# An antibody Fv against a YozE SAM-like domain

The binder covered a largely helical surface of a YozE SAM-like domain-containing protein from Eubacterium. Acidic side chains lay beside a hydrophobic patch there, and a short loop between helices exposed its backbone.

Target sequence: MGEKVLFKEWLCARYSGDASYFGDLAKDVAEDKGFPDDGSADDFISYIESQGASEEALKVMSDAYALFMKGDN

Starting Fv: VH: QVQLVQSGAEVKKPGASVKVSCKGSGYTFDGHYIHWVRQAPGQRLEWIGEIFPYYSTTKYNQKFKGRVTLTVDISASTAYMELSSLRSEDTAVYYCARNHFIRSSVLAIWGQGTLVTVSS VL: DVVMTQSPLSLPVTPGEPASISCRSSQSLVNKYGNSFLNWYLQKPGQSPQLLIYGVSNRASGVPDRFSGSGSGTDFTLKISRVEAEDVGVYYCMQNLESPLTFGQGTKVEIK

Co-folded model of the target and the binder:
């Protein structure tokens, strides 16, 4: 079995250079020392909500996690 | 690279209006708040309001309610701030700023500023 | 409106020495999740403000680690561990818990 890839690592590695919503999200996640290292979609969404995330940022997080879960299957 | 470029300096008489533009590039314009902040000479920064381009929803500092209108043109990736019934105390540098994506009220990227001078 | 009060308002510094700026709010900046909503900006001479610190202690991209933020509730501090000549300018705290967003008076840091 391969090593488990965490969502944060996947997102930042794949999108930090991208000019898109996922790129915007990835850059902010990489900056944030308090961002959870691991968790469910709800954990990540709850975290950024607690930090003052907009509805758009919440949706982009949800979409990014959904894409991540597809790639794991 | 994320960038906000504002329109040039303006000189206005009391009672006139001014409309300052702020063109965004290097990011997805319609999904980020644009905030407007001003700074009168030697004074602290003062928040004017915000707009979310996708919905054109606004929030204004009550100090400016009735005199300020924030709008966007998504196809031009440009936000506008219009301030009416100008007074001499409205002389200031006006900034637009884009939010930190996750934190909607954190002003991460700033325009270069637009000096508006109101004089008799 | 939430009033933000900085001290000192003028801070002459010697390069290589530490510096500390205090910011107090007239009411708690803690949201219902227990997080404080306090940010720091630097406006260098002739420039637009730039984000330094957000969420009390998070450094924005490109901000050197000699800058650090701390505090909670109503009392916050920005520290520069070793001031460099490029650090001169006016430092502002800002609260973003309540509308309108409000800034402190500014602390002018200059080389003495």
């Amino acid at each position: 079995m391969g090593e488990k890839v965490l969502f944060k690592e996947w997102l930042c590695a794949r999108y930090s250079g991208d000019a898109s919503y996922f790129g915007d999200l990835a850059k902010d996640v990489a900056e944030d020392k308090g961002f959870p290292d691991d968790g469910s979609a709800d954990d990540f969404i709850s975290y950024i909500e607690s930090q003052g995330a907009s509805e758009e940022a919440l949706k982009v997080m949800s979409d990014a996690y959904a894409l991540f879960m597809k790639g794991d299957n | 690279q994320v960038q906000l470029v504002q329109s040039g300096a303006e000189v206005k008489k009391p009672g006139a209006s001014v409309k300052v533009s702020c063109k965004g590039s290097g990011y997805t314009f319609d999904g980020h708040y644009i905030h407007w902040v001003r700074q009168a000479p030697g004074q602290r920064l003062e928040w004017i309001g915000e707009i979310f381009p996708y919905y054109s929803t606004t929030k204004y500092n009550q100090k400016f309610k009735g005199r300020v209108t924030l709008t966007v043109d998504i196809s031009a990736s440009t936000a506008y701030m219009e301030l009416s019934s100008l007074r001499s105390e409205d002389t200031a540098v006006y900034y637009c700023a884009r939010n930190h994506f996750i934190r909607s009220s954190v002003l991460a990227i700033w325009g270069q500023g637009t000096l508006v001078t109101v004089s008799s | 409106d939430v009033v933000m009060t900085q001290s000192p308002l003028s801070l002459p510094v010697t390069p290589g020495e530490p510096a500390s700026i205090s910011c107090r709010s007239s009411q708690s900046l803690v949201n219902k999740y227990g997080n404080s909503f306090l940010n720091w900006y630097l406006q260098k001479p002739g420039q637009s403000p730039q984000l330094l610190i957000y969420g009390v202690s998070n450094r924005a991209s490109g901000v050197p680690d000699r800058f650090s933020g701390s505090g909670s509730g109503t009392d916050f501090t920005l520290k520069i561990s070793r001031v460099e000549a490029e650090d001169v300018g006016v430092y502002y705290c800002m609260q973003n818990l309540e509308s309108p967003l409000t800034f402190g008076q500014g602390t002018k840091v200059e080389i003495k």

Every structure and outcome described here was computed, with nothing measured experimentally. Binder residues are marked HC (heavy chain) or LC (light chain) and numbered sequentially along each chain; unmarked residues belong to the target. Each trial was made from, and compared with, the best design so far, called the template.

## The acidic helix and the Gly52 loop

In trial 1, HC His32 to Arg with LC Phe37 to Leu was expected to hurt. The arginine replaced a hydrogen bond to Asp24 with salt bridges to Asp24 and Asp28, but the leucine did not maintain the packing against Gln51 and Gly52. Hydrogen bonds from HC His100 to Asp28 and from the LC to Glu31 also disappeared.

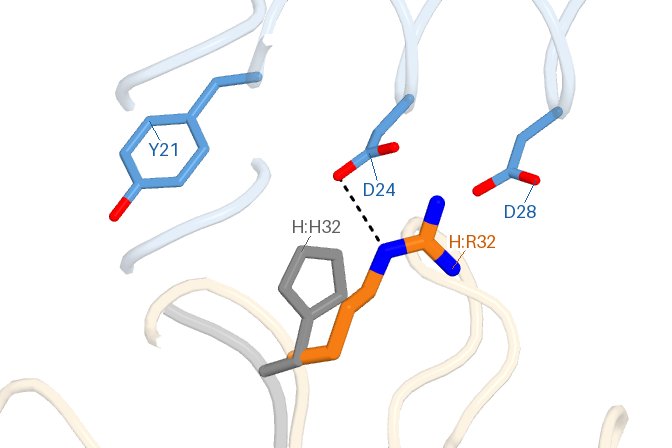
HC His32 to Arg, with the old side chain gray, the new one orange, and target Tyr21, Asp24 and Asp28 blue. Throughout, dashed lines are the polar contacts of just the one model drawn; the description keeps to bonds found in a majority of the models.

Trial 2 paired HC Arg103 to Asn with LC Phe37 to Tyr and was expected to hurt greatly. The short, neutral asparagine bonded to the Gln51 backbone but gave up the salt bridge to Asp32, a plausible source of the damage. The tyrosine added a hydrogen bond to the Gly52 backbone while losing contact with Gln51.

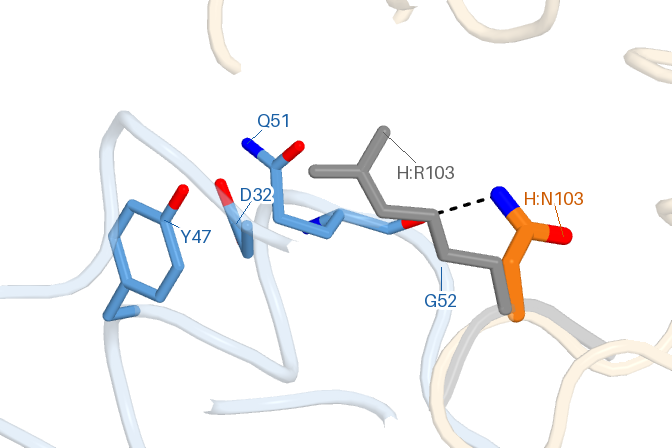
HC Arg103 to Asn, with target Asp32, Tyr47, Gln51 and Gly52.

HC Ser105 to Tyr and LC Phe37 to Met, in trial 3, were together expected to hurt. The tyrosine only grazed Gly52, and the methionine made slight contact where the ring had packed against Gln51 and Gly52. Elsewhere, hydrogen bonds were gained to Tyr47 and Ser54 and lost to Asp28 and Glu31, leaving no clear cause.

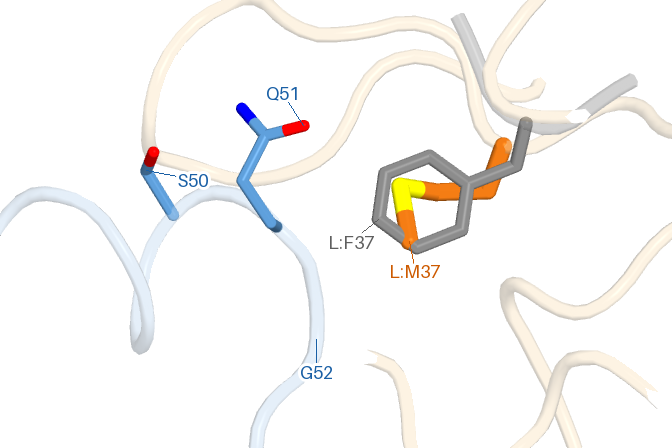
LC Phe37 to Met, with target Ser50, Gln51 and Gly52.

Trial 4, HC Tyr33 to Pro with HC His100 to Leu, was expected to hurt. Leucine could not reproduce the histidine's hydrogen bond to Asp28, and proline lost a faint contact with Ser54. HC Ile102 also stopped packing against Leu25, suggesting that the disturbance reached the hydrophobic patch.

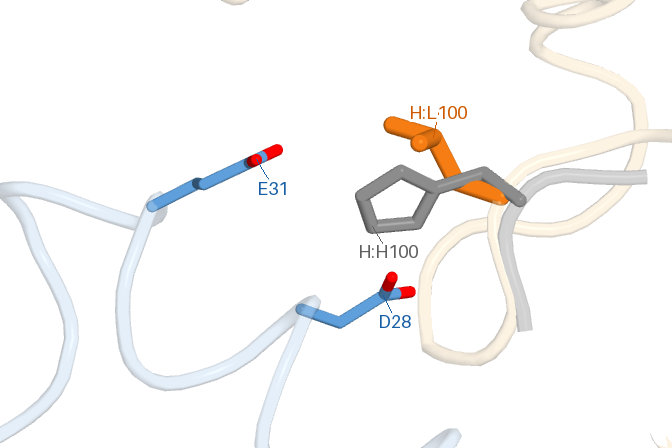
HC His100 to Leu, with target Asp28 and Glu31.

## The Ser50 and Glu56 edges and CDR-H3

Trial 5 introduced HC Phe52 to Asp and LC Asn35 to Val, which were expected to help and entered the template. Valine packed against Ser50 in place of the asparagine's hydrogen bonds. The aspartate put a negative charge near Glu56, normally unfavorable, but HC Tyr54 took over the packing there and HC Arg103 gained a hydrogen bond to Tyr47. These gains may have outweighed the repulsion.

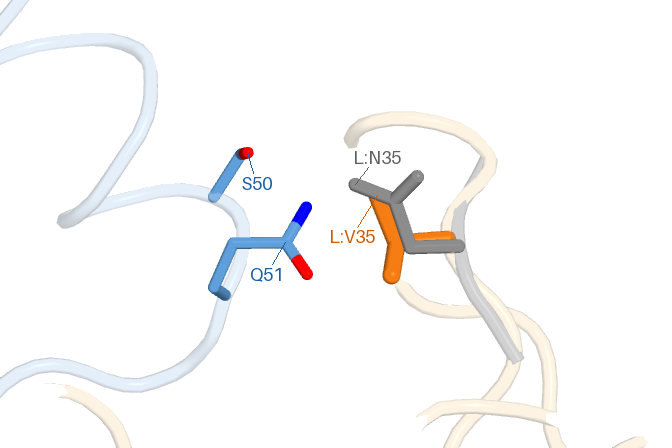
LC Asn35 to Val, with target Ser50 and Gln51.

Trial 6 combined HC His100 to Arg and HC Ser105 to Asn with the reversions HC Asp52 to Phe and LC Val35 to Asn, and was expected to hurt badly. The arginine exchanged hydrogen bonds to Asp28 and Glu31 for a salt bridge to Glu31, while HC Asn105 made no lasting contact. The reversions restored packing on Glu56 and a bond to the Ser50 backbone, but the recent gains at HC Tyr54 and HC Arg103 vanished.

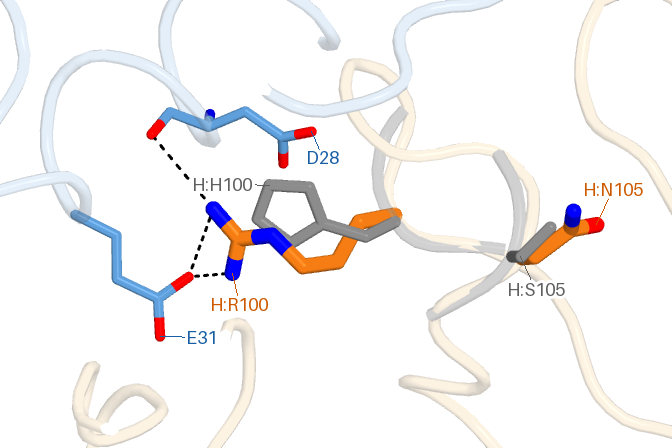
HC His100 to Arg and HC Ser105 to Asn, with target Asp28 and Glu31.

In trial 7, HC Tyr55 to Leu, HC His100 to Gln, HC Ser104 to Thr and LC Phe37 to Met were jointly expected to help, and all were carried forward. Threonine kept the serine's hydrogen bonds to Gly52 and, being a methyl group larger, also packed against Ser54. The leucine, glutamine and methionine loosened their contacts with Glu56, Asp28 and Gln51, respectively, and bonds to Glu31 were lost. New hydrogen bonds from HC Thr28 to the Ser20 backbone and from LC Tyr33 to Glu49 may have compensated, although no single mutation could be credited.

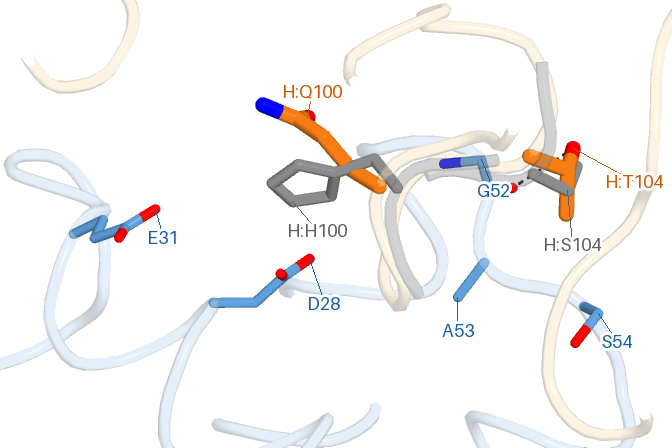
HC Ser104 to Thr and HC His100 to Gln, with target Asp28, Glu31, Gly52, Ala53 and Ser54.

Trial 8 comprised HC Asp52 to Glu, HC Phe101 to Trp, HC Thr104 to Ile and LC Arg59 to Ile, a set expected to hurt severely. It relieved like-charge pairings with Glu56 and Lys33, but HC Ile104 lacked the hydroxyl that had bonded to the Gly52 backbone. Tryptophan stayed on Leu25, Ala57 and Val60 while losing packing against Asp28. The missing hydroxyl and larger ring were both possible causes.

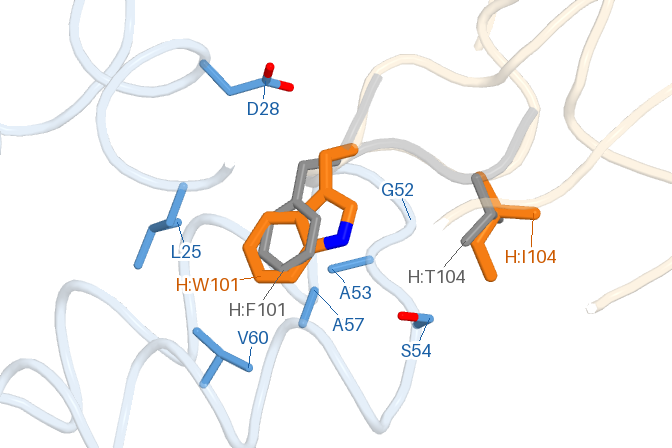
HC Phe101 to Trp and HC Thr104 to Ile, with target Leu25, Asp28, Gly52, Ala53, Ser54, Ala57 and Val60.

## The Glu49 and Ser20 rims and the loop contacts

LC Tyr33 to Thr, alone in trial 9, was expected to hurt. Threonine still touched Ser50 but lost the hydrogen bond and packing with Glu49, and LC Val35 came away from Ser50. This rim apparently benefited from the tyrosine's long reach.

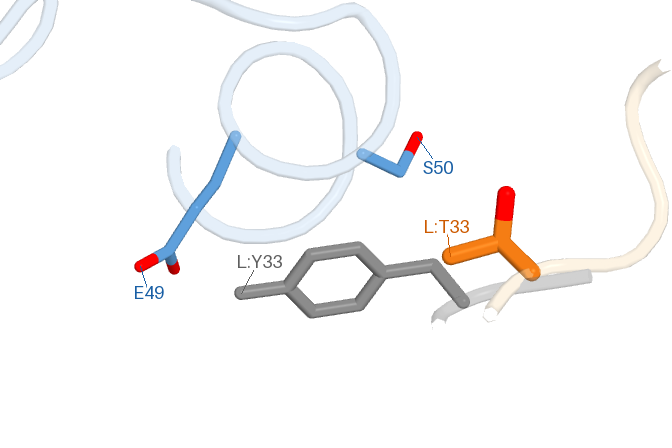
LC Tyr33 to Thr, with target Glu49 and Ser50.

Trial 10, HC Tyr27 to Leu with HC Thr104 to Arg, was expected to make little difference, and the template was retained. Leucine brushed Ala19 and Tyr21 instead of Asp24, while HC Thr28 traded some hydrogen bonding for packing. Arginine preserved the bonds to Gly52 and also reached the Ala53 backbone, suggesting that this position could accommodate a much longer hydrogen-bond donor.

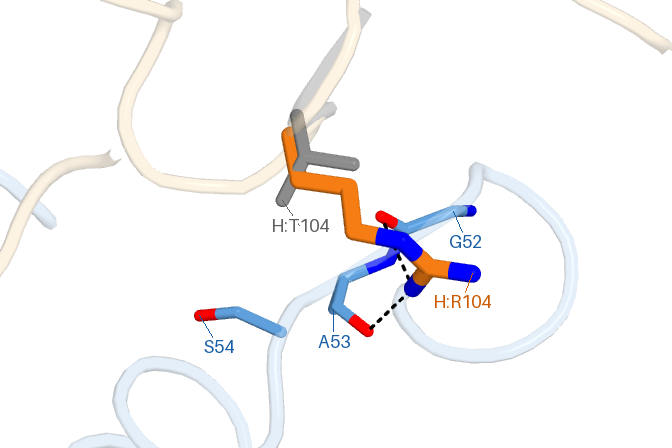
HC Thr104 to Arg, with target Gly52, Ala53 and Ser54.

Together, HC Thr28 to Lys and HC Arg103 to His in trial 11 were expected to hurt greatly. Lysine lost the threonine's side-chain hydrogen bonds to Ser20 and Asp24. Histidine remained against Gln51 but engaged neither Asp32 nor Tyr47. As in trial 2, the arginine's length and charge seemed important, though neither trial isolated them.

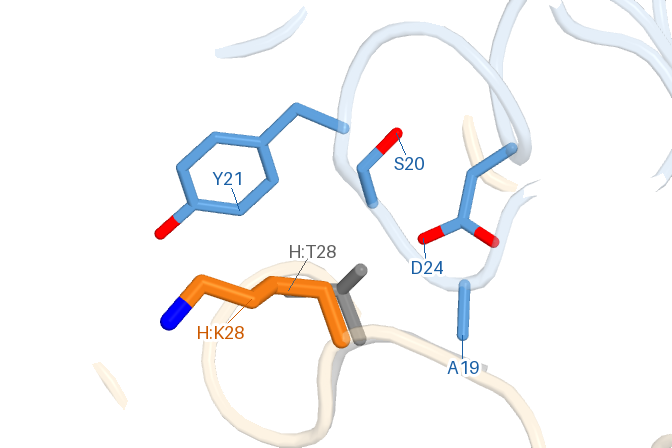
HC Thr28 to Lys, with target Ala19, Ser20, Tyr21 and Asp24.

## The hydrophobic patch and the surrounding surface

Trial 12 changed HC Tyr54 to Asn and HC Phe101 to Trp, a pairing expected to hurt. Asparagine scarcely reached Glu56, where the tyrosine had packed. Tryptophan again covered the hydrophobic patch, this time losing Asp24, so its extra bulk appeared to offer no better fit.

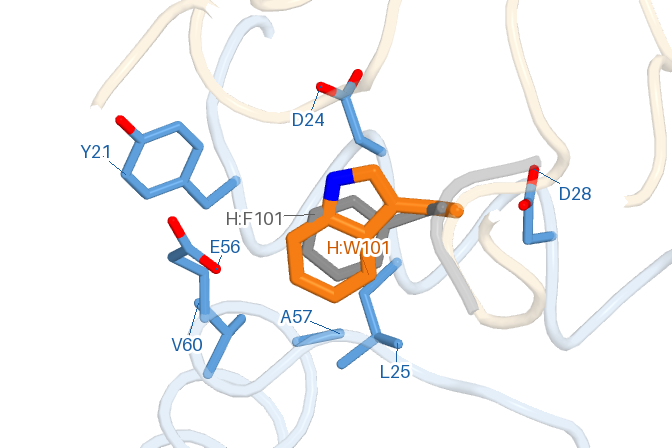
HC Phe101 to Trp, with target Tyr21, Asp24, Leu25, Asp28, Glu56, Ala57 and Val60.

The single mutation of trial 13, HC Gln100 to Trp, was expected to hurt severely. Where glutamine had only grazed Asp28, tryptophan hydrogen-bonded to it and packed against both Asp28 and Glu31, although HC Asp30 lost packing on Tyr21. The contacts alone did not explain the result; the large ring may have crowded these carboxylates or shielded them from water.

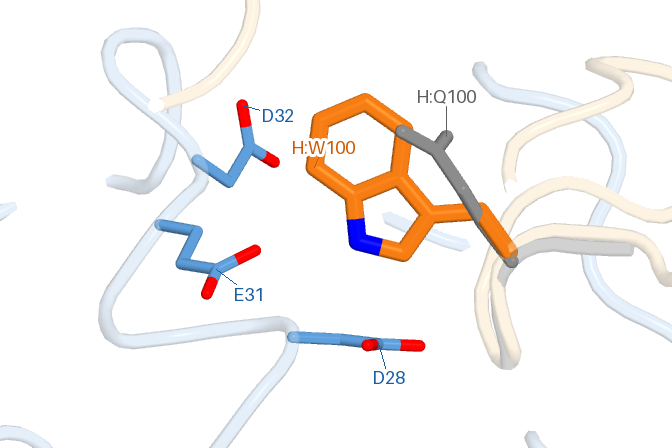
HC Gln100 to Trp, with target Asp28, Glu31 and Asp32.

In trial 14, HC Leu55 to Pro with LC Asn31 to Val was expected to hurt badly. The leucine had lightly touched Glu56, and the asparagine had bonded to the Ser50 backbone. The mutant could not be placed reliably on the target, so its contacts were unknown. Proline may have distorted CDR-H2, and a valine side chain could not supply that hydrogen bond.

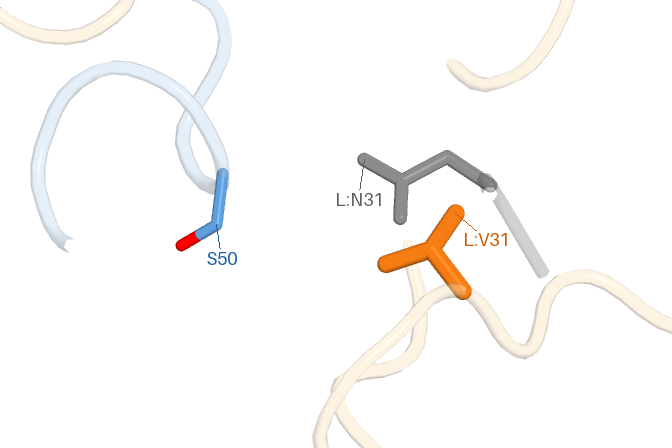
LC Asn31 to Val, with target Ser50.

HC Ser105 to Tyr, alone in trial 15, was expected to help and joined the template. Neither side chain held a steady contact with the target, so the benefit was presumably indirect. Neighboring HC Thr104 exchanged packing on Ser54 for a hydrogen bond to its backbone, and HC Tyr33 also stopped packing there. Both mutations from trial 3 had now been adopted, suggesting that their effects depended on the surrounding sequence.

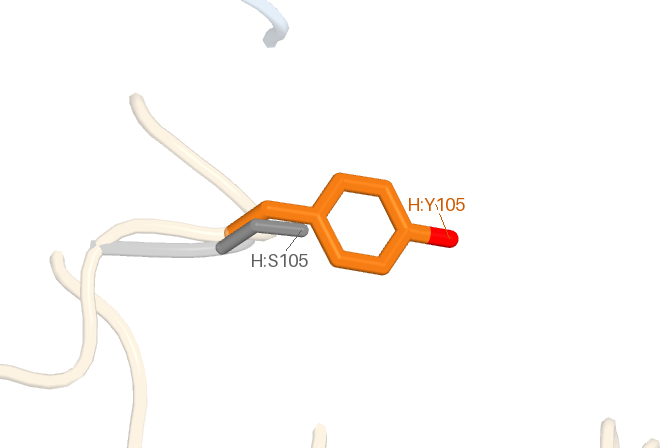
HC Ser105 to Tyr, with no target residue near enough to be drawn.

## The whole interface

The best design came from trial 15 and was predicted to be far better than the start, with a confidently modelled interface. It carried HC Asp52, HC Leu55, HC Gln100, HC Thr104, HC Tyr105, LC Val35 and LC Met37.

Final Fv: VH: QVQLVQSGAEVKKPGASVKVSCKGSGYTFDGHYIHWVRQAPGQRLEWIGEIDPYLSTTKYNQKFKGRVTLTVDISASTAYMELSSLRSEDTAVYYCARNQFIRTYVLAIWGQGTLVTVSS VL: DVVMTQSPLSLPVTPGEPASISCRSSQSLVNKYGVSMLNWYLQKPGQSPQLLIYGVSNRASGVPDRFSGSGSGTDFTLKISRVEAEDVGVYYCMQNLESPLTFGQGTKVEIK

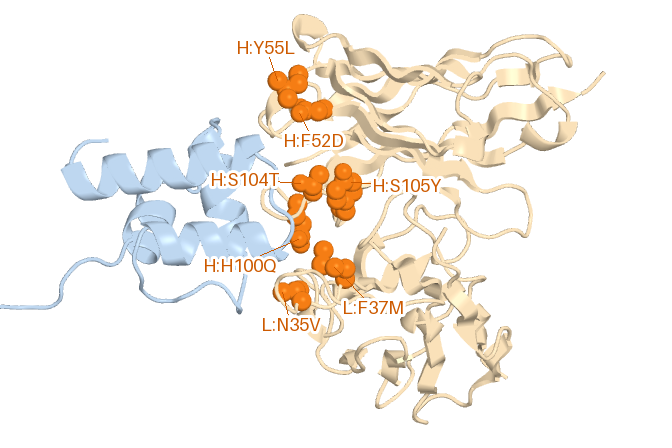
The final complex, with the target pale blue, the binder pale orange, and side chains that differ from the start as orange spheres.

The predictions favored an interface centered on CDR-H3. Hydrophobic HC Phe101 covered Leu25, Ala57 and Val60, HC Ile102 met Ile48, and both bonded to Asp28 through their backbones. Long, cationic HC Arg103 reached Asp32, Tyr47 and Gln51, while a side-chain donor at HC 104 suited the Gly52 loop. At the rims, the favored residues were hydrogen-bonding HC Thr28, LC Asn31 and LC Tyr33, with small, nonpolar LC Val35 against Ser50. Tyrosine was preferred to serine at HC 105 in this setting.

The predictions disfavored tryptophan at HC 100 and a short side chain at LC 33. With less certainty about the cause, they also disfavored designs that enlarged HC Phe101, replaced HC Arg103, or made HC 104 or LC 31 nonpolar. Adding salt bridges or removing like-charge pairs was not enough to improve predicted binding when established contacts were lost along the way.